The target is 6-pyruvoyltetrahydropterin synthase from Rhabditida.

Target sequence: MPTVTMERVEMFSACHRLHSKELSDAENKETFGKCNHVNGHGHNYVWKVKLRGEVDPVNGMVYDLAKLKKEMNLVLDTVDHRNLDVDVEFFKTTVSTSENVAIYMYETLKSVMSNPSVLYKVTIEETPKNVFTYKGK

Starting nanobody, numbered sequentially along the chain: EVQLVESGGGLVQPGGSLRLSCVGSGRISSYLYVGWYRQAPGQEPEFLARIALGDHLLYADSVKGRFTISRDLAKSTVYLQMDYLKPEDTAVYYCNAKAGEGLKEAWGQGTQVTVSS

Structure prediction before any mutation:
């Protein structure tokens, strides 16, 4: 029963503003700097999904890639070409930091997967230099 | 905080039907998923069905073809239509959801379904 790791990568573009409802305007400006600008800013995110599980002895797969593609597209449709803070319910009450984007992408994919037990981790690259990983815990 | 209230359980004869309801607080369109589990005495909880983003439906093999999940957004309600009920369907049925806000999981109190002559 070998265990194999597999990864699928997608990209999406979204805009947002880093702003906490728990902070004053002055505190928000000091904390987030340019990222607090009222008009927002955008990123081209890289989203990496890593699955880990036993290879099925009959079909030879950890997970069907066509199925994973469809499930990932359900999540992408919620964020791609969108304003995270306006269009995504999670970010109406949670600051849309890349850490929280990683959490959102992980938990949302888990909710639509036919077999979420193989979901190992999600990685979000905000830029090539700013990389954030979440493993569900 | 998400609150879920189930109703519609009861006693039904084999081959009969029941429709369970789960009323969710707030707007259920903001939930990542709403679904149903059941638990018979001495057994582990069993997943039955869920409706998630994009009306994505998932059914357990054990109930596929007999149970149908649906929702009415105006009433903030998710339904489980259960047809061709068998004695083995006897259990407490629980509504389960994960809200988009806070990504918090919630469970209802449960509703008893008994399938018996």

Every structure and every judgment of binding here comes from prediction, not measurement.

## Step 1: Ser30→Val/Leu32→Ile

In the binder's CDR1, Ser30 rests against target Glu89 and Leu32 against target Thr108. Carrying both mutations, the binder is predicted to attach far less firmly, and the starting design remains the reference. No reliable pose emerges. Two β-branched side chains may distort the loop, though their effects cannot be separated.

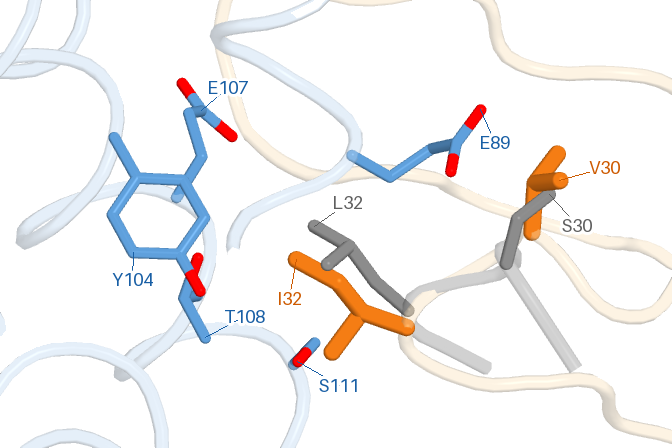
Ser30→Val/Leu32→Ile overlaid on the reference pose, with old side chains gray, new ones orange, and target Glu89, Tyr104, Glu107, Thr108 and Ser111 blue. Here and below, any dashes link polar atoms that lie close in one sampled model; the description keeps to bonds found in a majority of the models.

## Step 2: Tyr33→Phe/Leu58→Ala

Tyr33 of CDR1 contacts target Ser111, and Leu58 of CDR2 contacts target Ser114. In silico, the pair looks like a severe downgrade and is dropped. The binder cannot be placed with confidence. The missing hydroxyl, the smaller nonpolar surface at position 58, or both could be responsible.

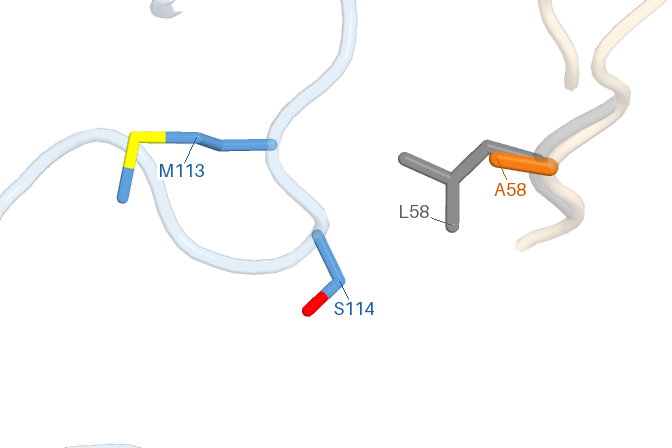
Leu58→Ala overlaid on the reference pose, beside target Met113 and Ser114.

## Step 3: Tyr33→Gly

This mutation removes the whole side chain lying against target Ser111. With it, the binder is expected to bind more avidly, and the variant becomes the reference. Gly33 makes no persistent contact, binder Arg50 loses its hydrogen bond to the backbone of target Ser111, and binder Leu53 leaves target Thr108. These losses do not explain the gain; perhaps glycine lets the loops settle more easily.

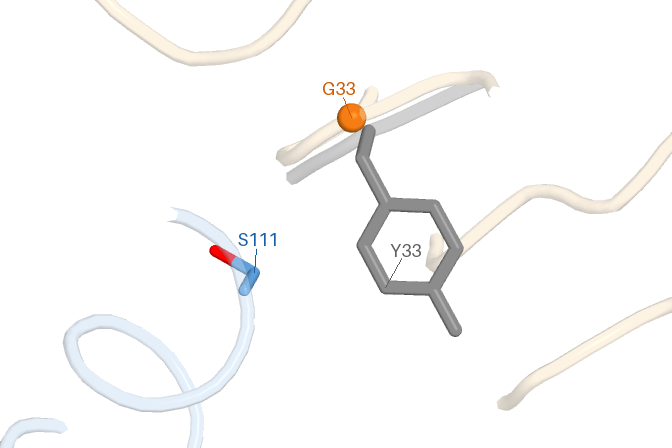
Tyr33→Gly beside target Ser111.

## Step 4: Leu58→Ile/Gly102→Asn

Binder Leu58 now lies against target Val112 and Ser114, while Gly102 of CDR3 grazes target Phe90 and Thr93. The model estimates that the pair boosts binding, and both mutations are kept. Ile58 retains both partners, and Asn102 only brushes Phe90. Binder Lys98 gains a hydrogen bond to the backbone of target Glu107, while binder Ser30 and Glu101 lose their packing against target Glu89 and Thr93, respectively. A small shift in seating may underlie the gain, but neither mutation can be credited alone.

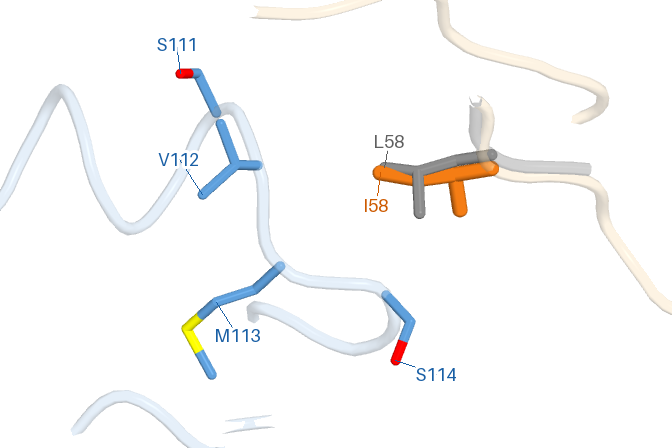
Leu58→Ile beside target Ser111, Val112, Met113 and Ser114.

## Step 5: Arg50→Met/Ile58→Val

In CDR2, Arg50 skims target Ser111 and Met113, and Ile58 meets target Val112 and Ser114. The double mutant is predicted to hold the target much less firmly, so the reference stands. No dependable pose is found. Losing the charge or trimming the nonpolar contact may each weaken this side of the interface.

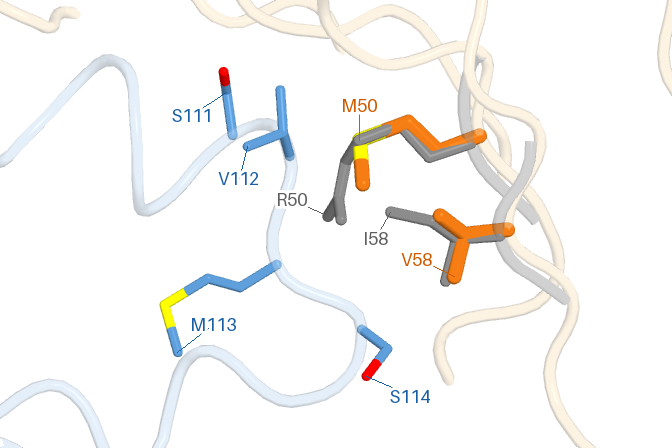
Arg50→Met/Ile58→Val overlaid on the reference pose, near target Ser111, Val112, Met113 and Ser114.

## Step 6: Leu32→Tyr

Binder Leu32 sits against Thr108 on a target helix. Checked computationally, tyrosine looks like a major downgrade and is set aside. Its contacts are uncertain, but a rigid aromatic ring is probably too bulky for the space leucine occupies.

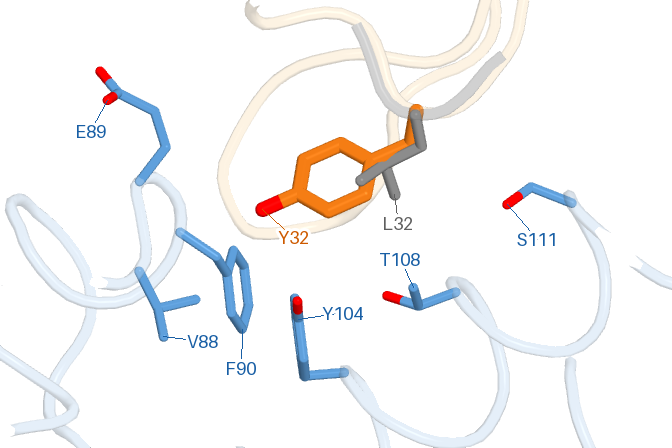
Leu32→Tyr overlaid on the reference pose, among target Val88, Glu89, Phe90, Tyr104, Thr108 and Ser111.

## Step 7: Leu103→Tyr

Leu103 of CDR3 nestles among target Phe90, Ile103, Tyr104 and Glu107. With tyrosine, the binder is expected to bind far less avidly, and leucine stays. The model yields no trustworthy arrangement. This largely hydrophobic patch likely suits a compact aliphatic group better than a long ring ending in a hydroxyl.

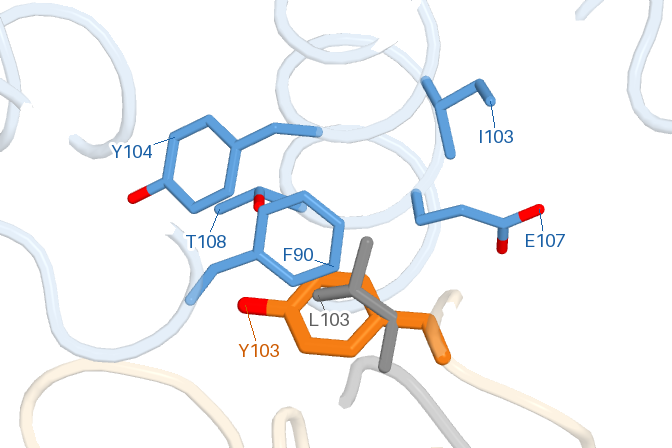
Binder Leu103→Tyr among target Phe90, Ile103, Tyr104, Glu107 and Thr108.

## Step 8: Arg50→Pro/Leu53→Phe

Binder Arg50 lightly touches target Ser111 and Met113, while binder Leu53 leans on target Val112. By the model's estimate, the pair sharply diminishes binding, leaving the reference unchanged. The pose is unresolved. Proline could disturb the strand leading into CDR2, or phenylalanine could crowd the target.

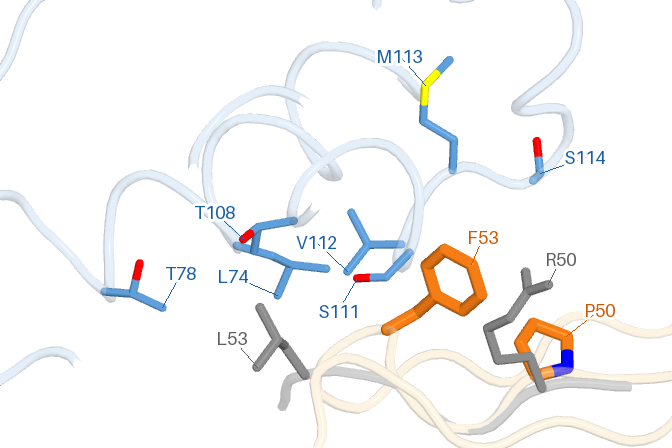
Arg50→Pro/Leu53→Phe overlaid on the reference pose, near target Leu74, Thr78, Thr108 and Ser111 through Ser114.

## Step 9: Leu32→Glu/Ile58→Thr

Binder Leu32 covers target Thr108, and binder Ile58 adjoins target Val112 and Ser114. Carrying these mutations, the binder attaches far less firmly in the prediction, and neither is retained. No convincing pose results. Both replacements put polar groups at packing sites, where shedding water is probably costly.

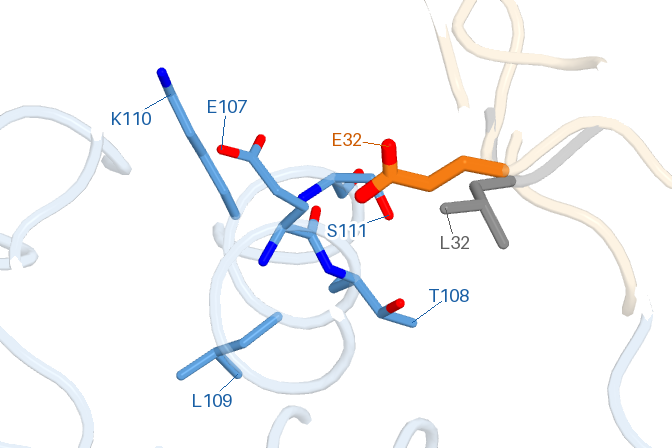
Leu32→Glu overlaid on the reference pose, beside target Glu107 through Ser111.

## Step 10: Ile58→Glu

Here the binder's contact with target Val112 and Ser114 is changed alone. In silico, glutamate looks like a steep downgrade, so isoleucine remains. The new contacts cannot be assigned, but a carboxylate is plausibly a poor partner for the nonpolar Val112.

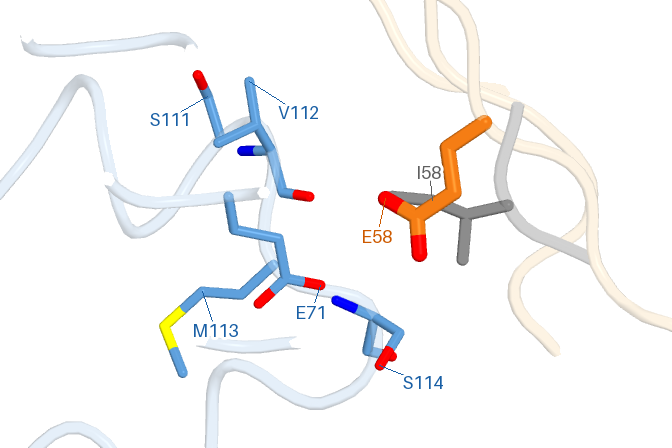
Ile58→Glu near target Glu71 and Ser111 through Ser114.

## Step 11: Leu32→Arg/Glu101→Arg

Binder Leu32 touches target Thr108, while Glu101 of CDR3 lies near the like-charged target Glu89. With two arginines, the binder is expected to bind much less avidly, and the reference holds. There is no credible pose to inspect. Any benefit from reversing the charge at 101 may be outweighed by burying a charge at 32, though this step isolates neither.

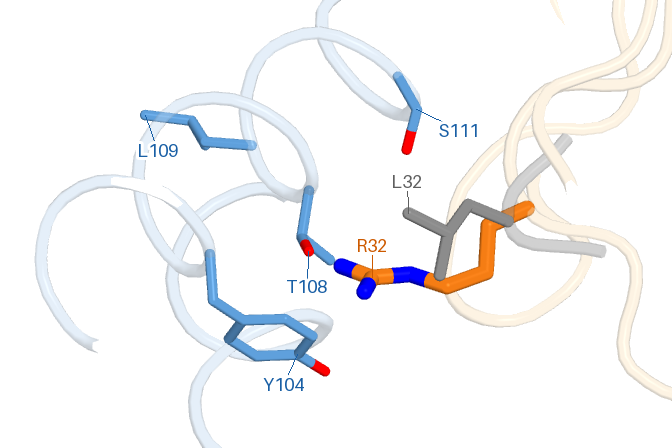
Leu32→Arg overlaid on the reference pose, near target Tyr104, Thr108, Leu109 and Ser111.

## Step 12: Leu53→Lys/Asn102→Tyr

Binder Leu53 presses on target Val112, and binder Asn102 just reaches target Phe90. The model estimates greatly diminished binding, and the pair is discarded. It cannot settle on a placement. Lysine may spoil a hydrophobic contact, or tyrosine may need more room than CDR3 has.

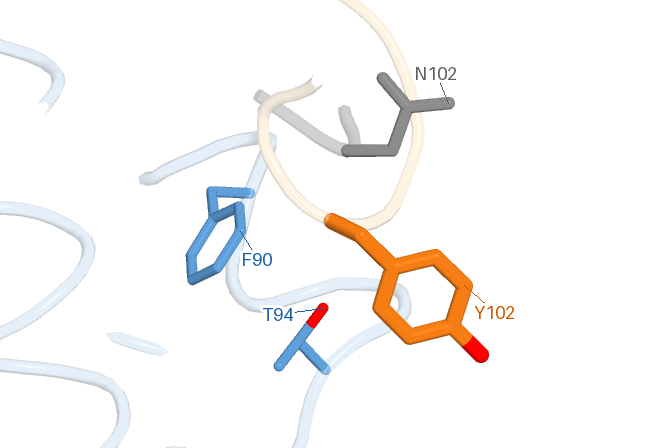
Asn102→Tyr beside target Phe90 and Thr94.

## Step 13: Gly33→Tyr/Gly100→Arg

Binder Gly33 has no stable partner, while Gly100 of CDR3 forms a backbone-to-backbone hydrogen bond with target Phe90. Carrying both mutations, the binder is predicted to attach about as firmly, and the reference is kept.

Tyr33 again meets target Ser111, and Arg100 packs against target Glu89 while preserving the backbone bond. Binder Arg50 regains its hydrogen bond to target Ser111, and binder Leu53 reaches target Thr78. However, binder Ala52 leaves target Val112, Ile58 leaves target Ser114, and Lys98 loses its bond to the backbone of target Glu107. Gains and losses appear to cancel.

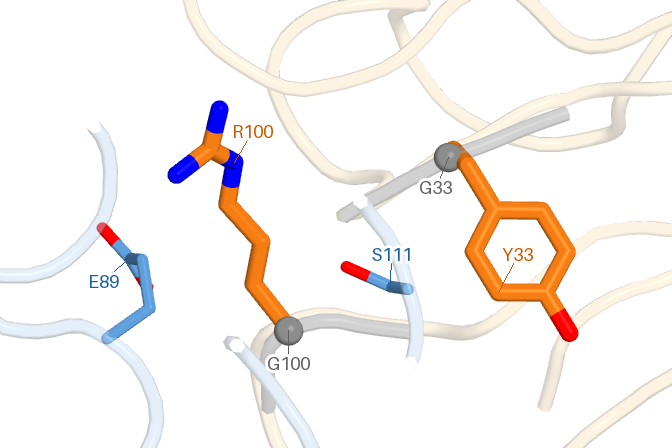
Gly33→Tyr/Gly100→Arg with target Glu89 and Ser111.

## Step 14: Leu53→Ile/Gly54→Lys

In CDR2, Leu53 contacts target Val112, and Gly54 makes no lasting contact. Computationally, the pair looks like an upgrade and becomes the reference. Ile53 touches both Val112 and Leu74 of the target, and Lys54 also lies against Leu74. Binder Ser30 returns to target Glu89, while binder Ile58 parts from target Ser114. Wider nonpolar coverage of Leu74, perhaps partly through lysine's methylene groups, is a likely reason, though each mutation's share is unknown.

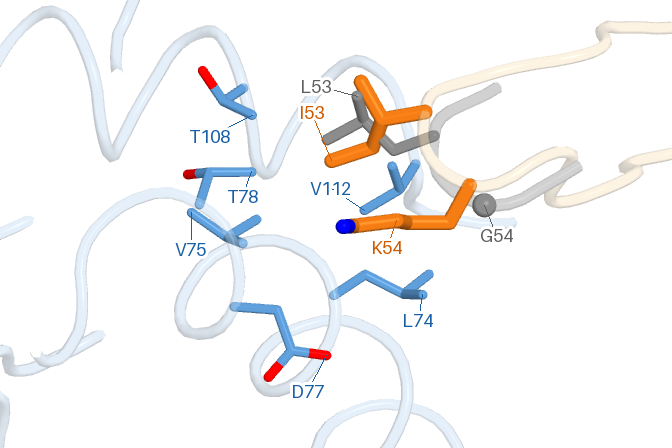
Leu53→Ile/Gly54→Lys near target Leu74, Val75, Asp77, Thr78, Thr108 and Val112.

## Step 15: Glu101→Ala

Binder Glu101 now makes only glancing contact with target Glu89, Phe90, Thr93 and Thr94. With alanine, the binder is expected to bind much as before, and the reference stays. Ala101 grazes the same residues, suggesting that this peripheral charge matters little.

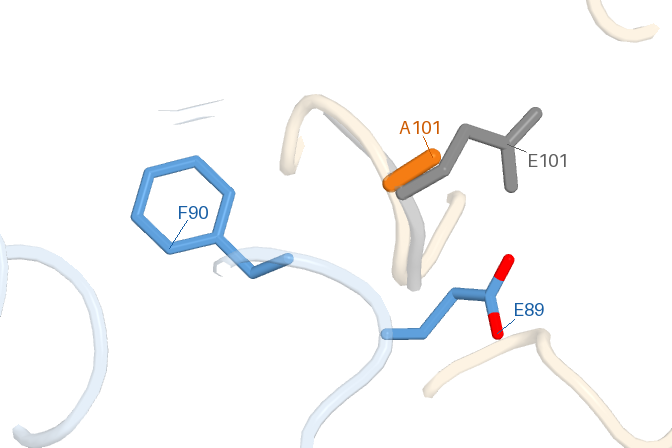
Glu101→Ala beside target Glu89 and Phe90.

## The resulting design

The best design carries Tyr33→Gly/Leu53→Ile/Gly54→Lys/Leu58→Ile/Gly102→Asn. Its interface is modelled with confidence, and its predicted binding is far better than that of the starting nanobody.

Final sequence: EVQLVESGGGLVQPGGSLRLSCVGSGRISSYLGVGWYRQAPGQEPEFLARIAIKDHLIYADSVKGRFTISRDLAKSTVYLQMDYLKPEDTAVYYCNAKAGENLKEAWGQGTQVTVSS

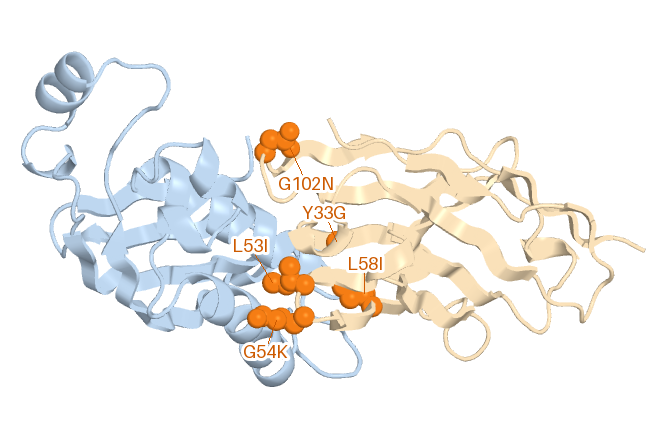
The final complex, with the target pale blue, the binder pale orange and the side chains that differ from the start as orange spheres.

## What the target asks of a binder

The predictions favor medium-sized aliphatic side chains at the main packing sites: binder Leu32 on target Thr108, Leu103 among target Phe90, Ile103 and Tyr104, and Ile53 and Ile58 on target Val112. Binder Ala52, Lys54 and His56 complete the cover over target Leu74 and Val112.

Polar contacts surround these patches in the model. Binder Arg27 and Lys98 form salt bridges with target Glu89 and Glu107, respectively, and binder Ser30 also rests on Glu89. Binder His56 and Gly100 hydrogen-bond to the target backbone at Val112 and Phe90. None of these residues is mutated alone, so their importance is inferred from the structure. Binder position 33 needs no side chain, and 101 accepts glutamate or alanine.

The clearest things to avoid in the binder are tyrosine at 32 or 103 and glutamate at 58. With less certainty, the paired mutations also argue against charge at 32 or 53, a smaller residue at 58, and replacing Arg50. Overall, the predictions favor keeping the aliphatic contacts intact and extending them toward target Leu74.